Engineer: The site on CowN, the N(2)-fixation sustaining protein from Alphaproteobacteria, is largely helical and mixes small alanines and bulkier hydrophobic groups with glutamates and histidines. How can a nanobody cover the greasy parts while satisfying the polar ones?

The target is MNDQTPDRYVTFMGIACDTNADRLCEMLAARMAGNDSRWVAYFEKKLAENAQMGHDRLRFIGAQVNALMSFFEEEDDEAALALLWHIEHHCL

The starting nanobody is QVQLVESGGGSAQPGGSLRLSCAVSGSIDGPHLAGWFRQAPGKQRELVARISPRGDRTNYADSVKGRFTISRDNGWNTVYLQSNSLKPEDSAVYYCNVLTYNEGTEEVYRYWGQGTQVTVSS

The two are predicted to dock like this:
């Protein structure tokens, strides 16, 4: 079935906080790819620090909400912003 | 379904003010990202201002910073744009916009209002 509804974004079902966190991190990685921004190095470092501390992706998002919002605002990635707000409201 | 109805447009003199309102109705499950866009004849629609669901983060186009203020009520029913120090260049149709994430369908949905005309005389 062709999804031709206007302004539709692909997202994920349920209040599945870890799955939503995984999707947001995938969207982050996609926006960082091929990007010369200083944000790339910043988030690579913060992701590595989070993993070194044994923290999951939801913990990473909670610690980086303001930075993530600023980055997605700069990149005009409204789908990522909408998911980030959803995670903050329901999962953090 | 979600409906957005803009109001508060009209004519103003340079230096004047208008307060735009966007009534949000229908089935919105929880907080949503909201914004105001505008489109002048022959131009592309452009972002004017964006506001977070809680109202604590705002973003403005450079052309309106310091003159326009976006706000919203606590119940997520209304989004406002206080438009001060109006210039002829602000003349456009102003559109309200919201983005929602639907957990059940796994989709981000974007909704637009019908627009309200702002005309600033020269």
């Amino acid at each position: 079935m062709n999804d031709q509804t206007p302004d539709r974004y692909v997202t994920f079902m349920g209040i599945a906080c870890d799955t939503n966190a995984d999707r947001l991190c995938e969207m982050l990685a996609a926006r960082m790819a091929g990007n010369d921004s200083r944000w790339v190095a910043y988030f690579e470092k913060k992701l590595a620090e989070n993993a070194q501390m044994g923290h999951d992706r939801l913990r990473f998002i909670g610690a980086q909400v303001n930075a993530l919002m600023s980055f997605f605002e700069e990149e005009d990635d409204e789908a990522a912003l909408a998911l980030l707000w959803h995670i903050e409201h329901h999962c953090l | 379904q979600v409906q957005l109805v803009e109001s508060g447009g009209g004519s103003a003199q340079p230096g004047g003010s208008l307060r735009l309102s966007c009534a949000v109705s229908g089935s919105i499950d929880g907080p949503h990202l909201a914004g105001w866009f505008r489109q002048a004849p022959g131009k592309q629609r452009e972002l004017v201002a964006r506001i977070s669901p809680r109202g604590d983060r705002t973003n403005y186009a450079d052309s309106v910073k310091g003159r326009f203020t976006i706000s919203r009520d606590n119940g997520w029913n209304t989004v406002y744009l206080q438009s001060n120090s109006l210039k002829p260049e602000d003349s456009a149709v102003y559109y309200c916009n919201v983005l929602t994430y639907n957990e059940g369908t796994e989709e981000v949905y974007r909704y637009w209002g019908q627009g309200t005309q702002v005309t600033v005389s020269s």

Analyst: It has to match both shape and charge. The structures and binding effects here are computed rather than measured, and may be mistaken. Numbering runs sequentially along each chain, with no antibody scheme.

Engineer: What does E106V do in the nanobody's CDR3?

Analyst: E106V is predicted to impair binding. The glutamate lies against the target's M13, and valine might seem a natural partner for methionine, but the variant has no reliable pose. A short, branched hydrophobe apparently does not suit this spot.

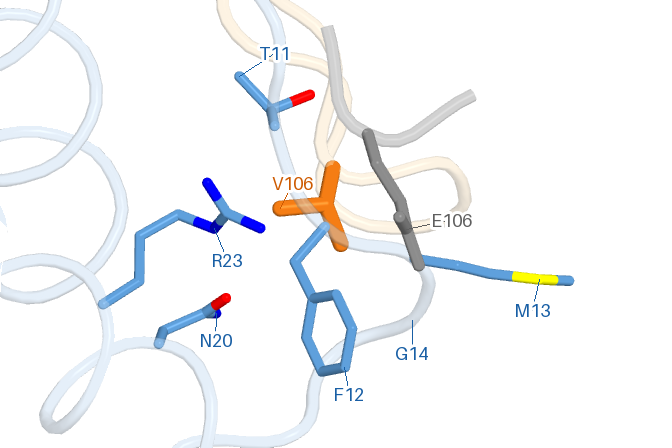
E106V overlaid on the earlier pose near M13, N20 and R23, with the old side chain gray, the new one orange and target residues blue. In every panel, a dashed line is a polar contact in that particular model; the discussion ignores those that don't recur across predictions.

Engineer: And V108R, in the same loop?

Analyst: This mutation is computed to be unfavorable. V108 pairs its backbone with the target's Y9 and nestles against Y9, T11, A79 and A82. With arginine, no convincing complex emerges, probably because a long, charged side chain fits poorly on that compact, mostly nonpolar patch.

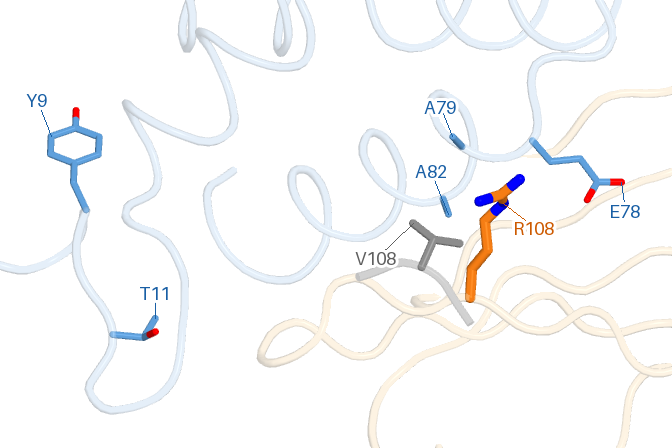
V108R beside the target's Y9, T11, A79 and A82.

Engineer: How does Y101L fare, also in CDR3?

Analyst: The variant is expected to be a weaker binder. Y101 hydrogen-bonds to the target's N20 and rests on L83 and H86. Leucine stays hydrophobic but gives up both ring and hydroxyl, and the placement becomes uncertain. Either loss could matter.

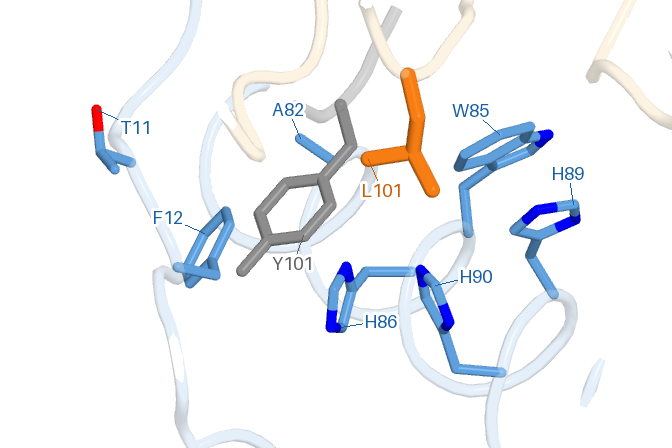
Y101L with the target's A82, W85 and H86.

Engineer: What about R110H, toward the end of CDR3?

Analyst: R110H is predicted to be harmless, without a gain, so the starting design remains the current lead. A salt bridge to the target's E78 becomes a hydrogen bond. The pose shifts, bringing the binder's Y101 onto A82, while its R50 loses a salt bridge to D76 and its packing on E78. A polar partner for E78 seems sufficient here.

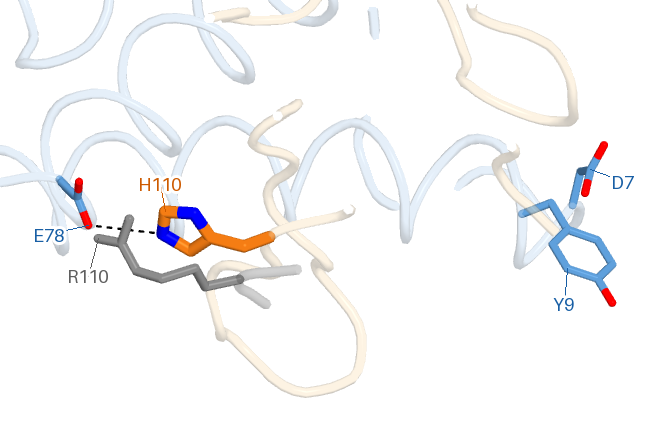
R110H near the target's D7, Y9 and E78.

Engineer: Back at binder position 101, what does Y101N do?

Analyst: It is predicted to be harmful. Asparagine can form hydrogen bonds, but it is too short to reproduce tyrosine's coverage of the target's L83 and H86, and no dependable pose results. Together with leucine, this suggests that neither polarity nor hydrophobicity alone replaces the ring.

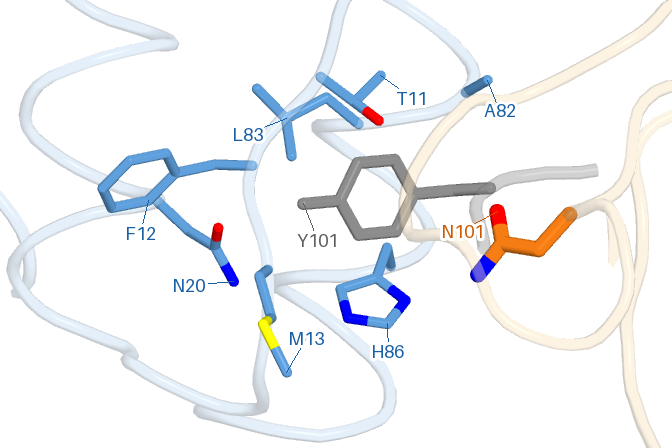
Y101N overlaid on the earlier pose near the target's N20, L83 and H86.

Engineer: Over in CDR1, what comes of P31S?

Analyst: It is computed to be neutral and is not kept. Serine touches the target's H89 just as proline does. The binder's L33 gains contact with W85, and its R50 with L81, without a net benefit. Proline's rigidity appears dispensable here.

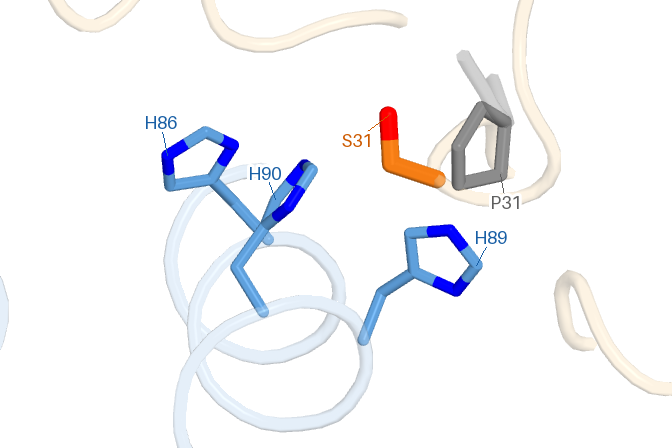
P31S beside the target's H86, H89 and H90.

Engineer: What happens with E106K?

Analyst: E106K is predicted to improve binding greatly, and it becomes the current lead. In place of glutamate's contact with the target's M13, lysine hydrogen-bonds to N20 and makes a hydrogen bond involving backbone with R23. The pose shifts, and the binder's E103 stops packing on H86. Valine also removes the negative charge, so the gain more likely reflects lysine's reach and hydrogen bonding, perhaps helped by its positive charge on an acidic target.

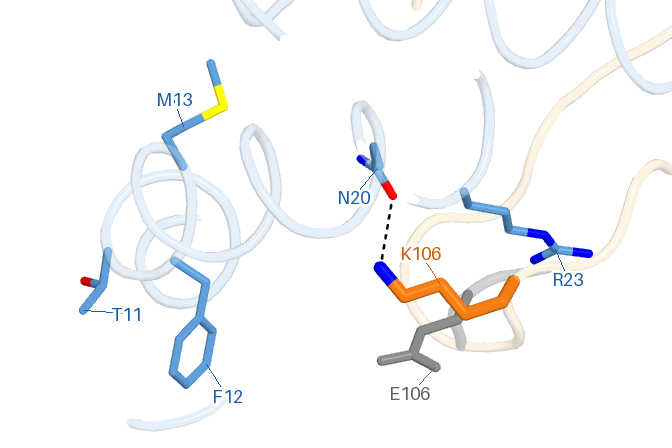
E106K with the target's M13, N20 and R23.

Engineer: With K106 in place, what does R50I do in CDR2?

Analyst: This variant is expected to be a much weaker binder. R50 forms a salt bridge with the target's E78, which isoleucine cannot do, and the nanobody has no well-defined position without it. That charge pair plausibly anchors CDR2.

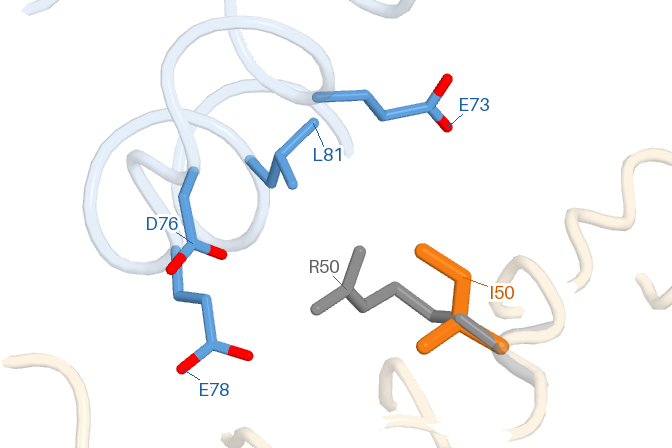
R50I overlaid on the earlier pose near the target's E73, D76, E78 and L81.

Engineer: And Y101W?

Analyst: Y101W is computed to be favorable and joins K106 in the current lead. Tyrosine here rests on the target's L83 and H86; tryptophan keeps both and adds R23, A79 and A82. Elsewhere, the binder's L33 meets W85 and its N59 meets E73. Small alanines leave room on a helix face, which the broader ring probably fills.

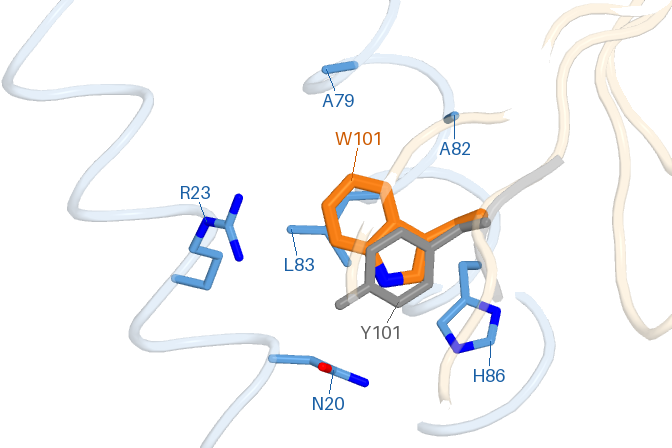
Y101W among the target's R23, A79, A82, L83 and H86.

Engineer: What is the effect of L33P in CDR1?

Analyst: It is predicted to be very harmful. Leucine covers the target's L81 and W85, whereas proline reaches only A82. The binder's R50 gains a salt bridge to D76, but its R57 leaves W85, N59 leaves E73 and W101 leaves A79. Proline likely costs hydrophobic reach and may distort the loop too.

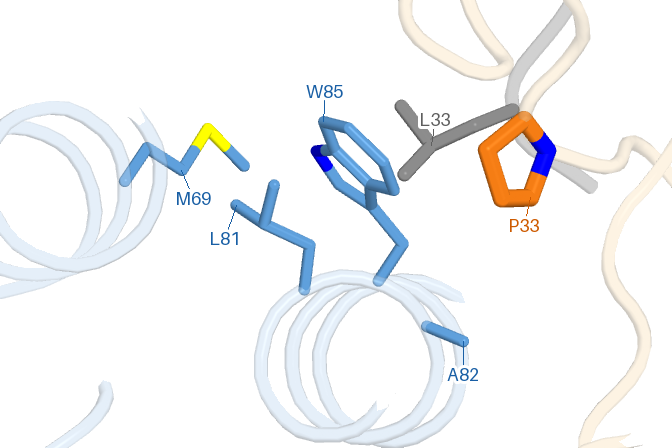
L33P beside the target's L81, A82 and W85.

Engineer: How about D29S, earlier in that loop?

Analyst: D29S is predicted to leave binding about the same, and is not adopted. Aspartate only grazes the target's M13, and serine has no persistent partner, as fits a peripheral position. The binder's R57 exchanges M69 and its hydrogen bond to S70 for contact with V65.

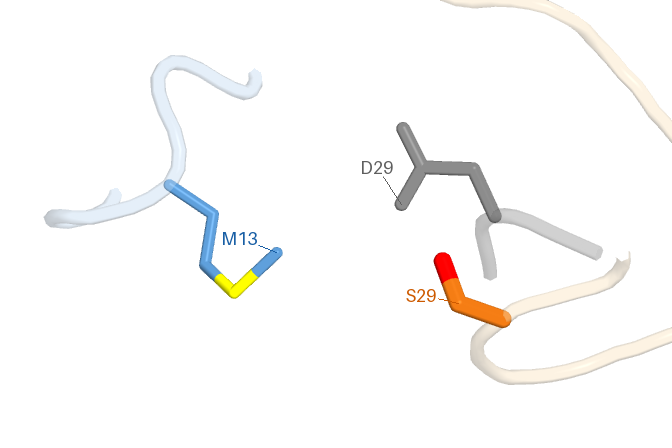
D29S near the target's M13.

Engineer: What does W101L do to the current lead?

Analyst: It is predicted to impair binding severely. Tryptophan spans the target's R23, A79, A82, L83 and H86, while the leucine variant cannot be placed with confidence. Leucine now falls short of both aromatic residues, strengthening the inference that this position needs a broad, flat surface.

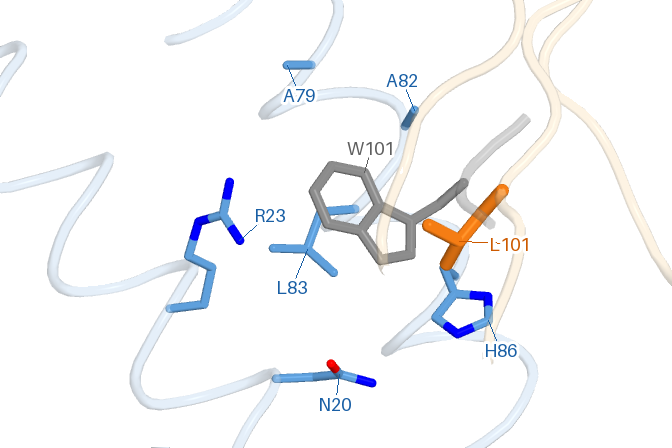
W101L overlaid on the earlier pose near the target's R23, A79, A82, L83 and H86.

Engineer: And H32Y in CDR1?

Analyst: H32Y is predicted to be helpful, so the current lead now carries H32Y/Y101W/E106K. Neither histidine nor tyrosine keeps in contact with the target, so the contacts do not explain the gain. Support for the loop's shape is possible, but that is conjecture.

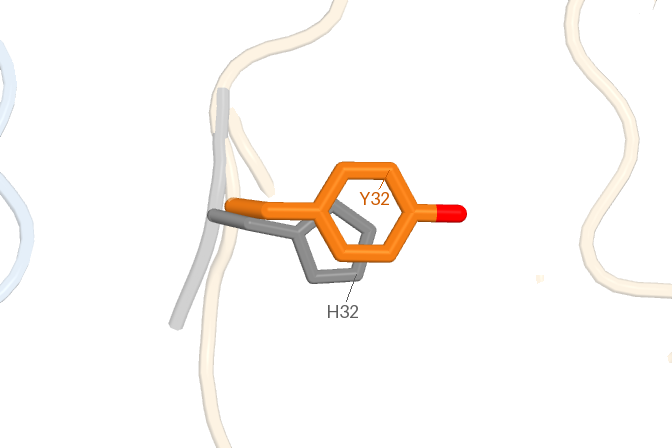
H32Y, with no target residue close enough to be drawn.

Engineer: With Y32 next door, how does L33P fare?

Analyst: L33P is again computed to be strongly unfavorable. Proline touches the target's A82 and W85 but abandons L81. The binder's R50 picks up the D76 salt bridge, while its W101 loses A79 and A82 and its R110 stops packing on E78. In both backgrounds, the disruption seems to spread into CDR3.

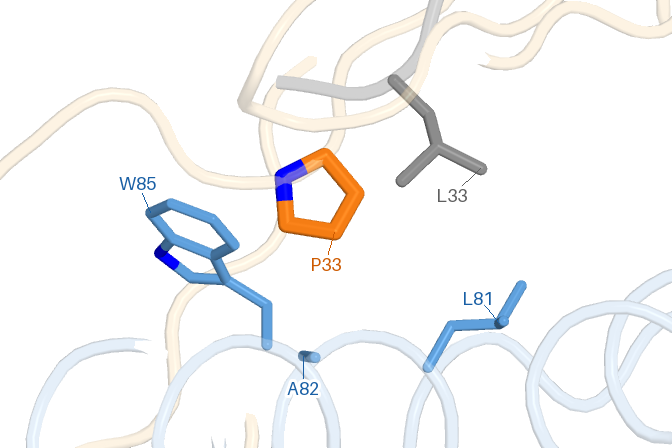
L33P with the target's L81, A82 and W85.

Engineer: What about R57Y in CDR2?

Analyst: The mutation is predicted to be harmless but no improvement, so arginine stays. R57 lies on the target's M69 and W85 and hydrogen-bonds to S70. Tyrosine retains W85 and otherwise settles on V65 and N66, while the binder's R50 gains a salt bridge to E73. These exchanges appear to balance.

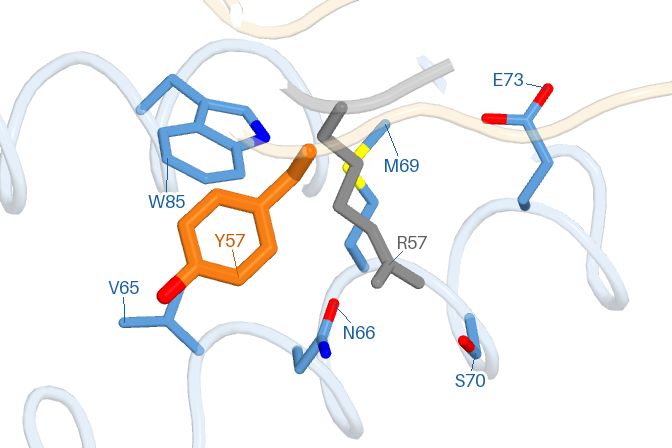
R57Y among the target's V65, N66, M69, S70 and W85.

Engineer: And R57Q?

Analyst: It is expected to bind about as well as the current lead, which stands. Glutamine preserves contact with the target's M69 and W85, and both touches and hydrogen-bonds to N66, leaving S70. With two uncharged replacements tolerated, positive charge seems unnecessary at this position.

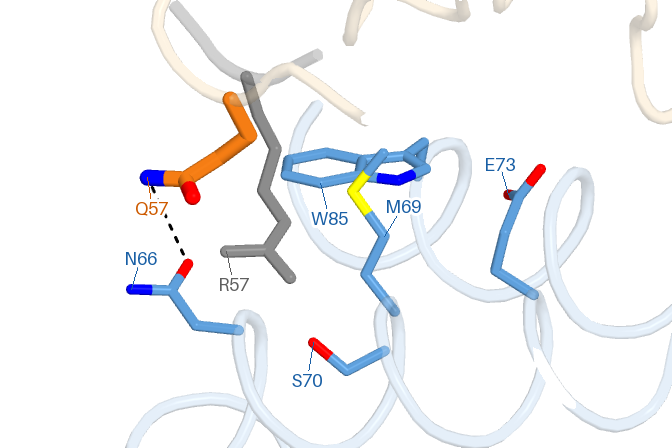
R57Q among the target's N66, M69, S70 and W85.

Engineer: Which design comes out best overall?

Analyst: The one with H32Y/Y101W/E106K. It is expected to be a much stronger binder than the starting nanobody, and its interface is modelled with confidence.

Its sequence is QVQLVESGGGSAQPGGSLRLSCAVSGSIDGPYLAGWFRQAPGKQRELVARISPRGDRTNYADSVKGRFTISRDNGWNTVYLQSNSLKPEDSAVYYCNVLTWNEGTKEVYRYWGQGTQVTVSS

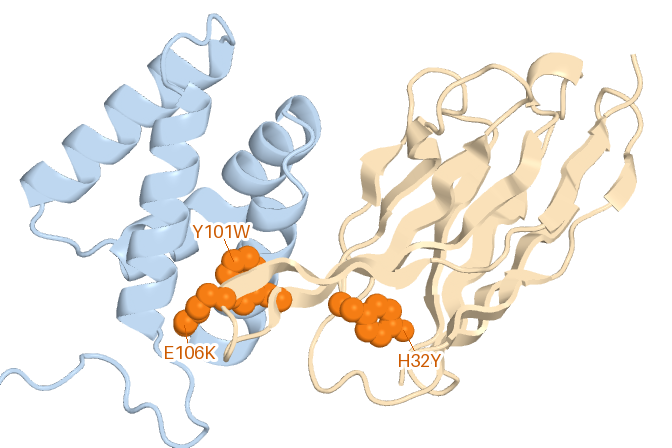
The whole final complex, with the target pale blue, the binder pale orange and side chains that differ from the start as orange spheres.

Engineer: So what does this target want from a binder?

Analyst: The predictions favor hydrophobic coverage of the helix running through the target's A79 to H86, bordered by polar contacts. On the binder, that means a large aromatic at 101, with tryptophan the best tried, over A79, A82, L83 and H86; a compact valine at 108 on the two alanines; and leucine at 33 on L81 and W85. Around this core, they favor arginine at 50 paired with the target's E78 and lysine at 106 reaching its N20. Tyrosine at 32 is also favored, for reasons that remain unclear.

Binder positions 29, 31 and 57 tolerate the substitutions tried, and 110 accepts histidine as a partner for the target's E78. The predictions argue against smaller, nonaromatic residues at 101, arginine at 108, proline at 33, and branched hydrophobes such as isoleucine at 50 or valine at 106.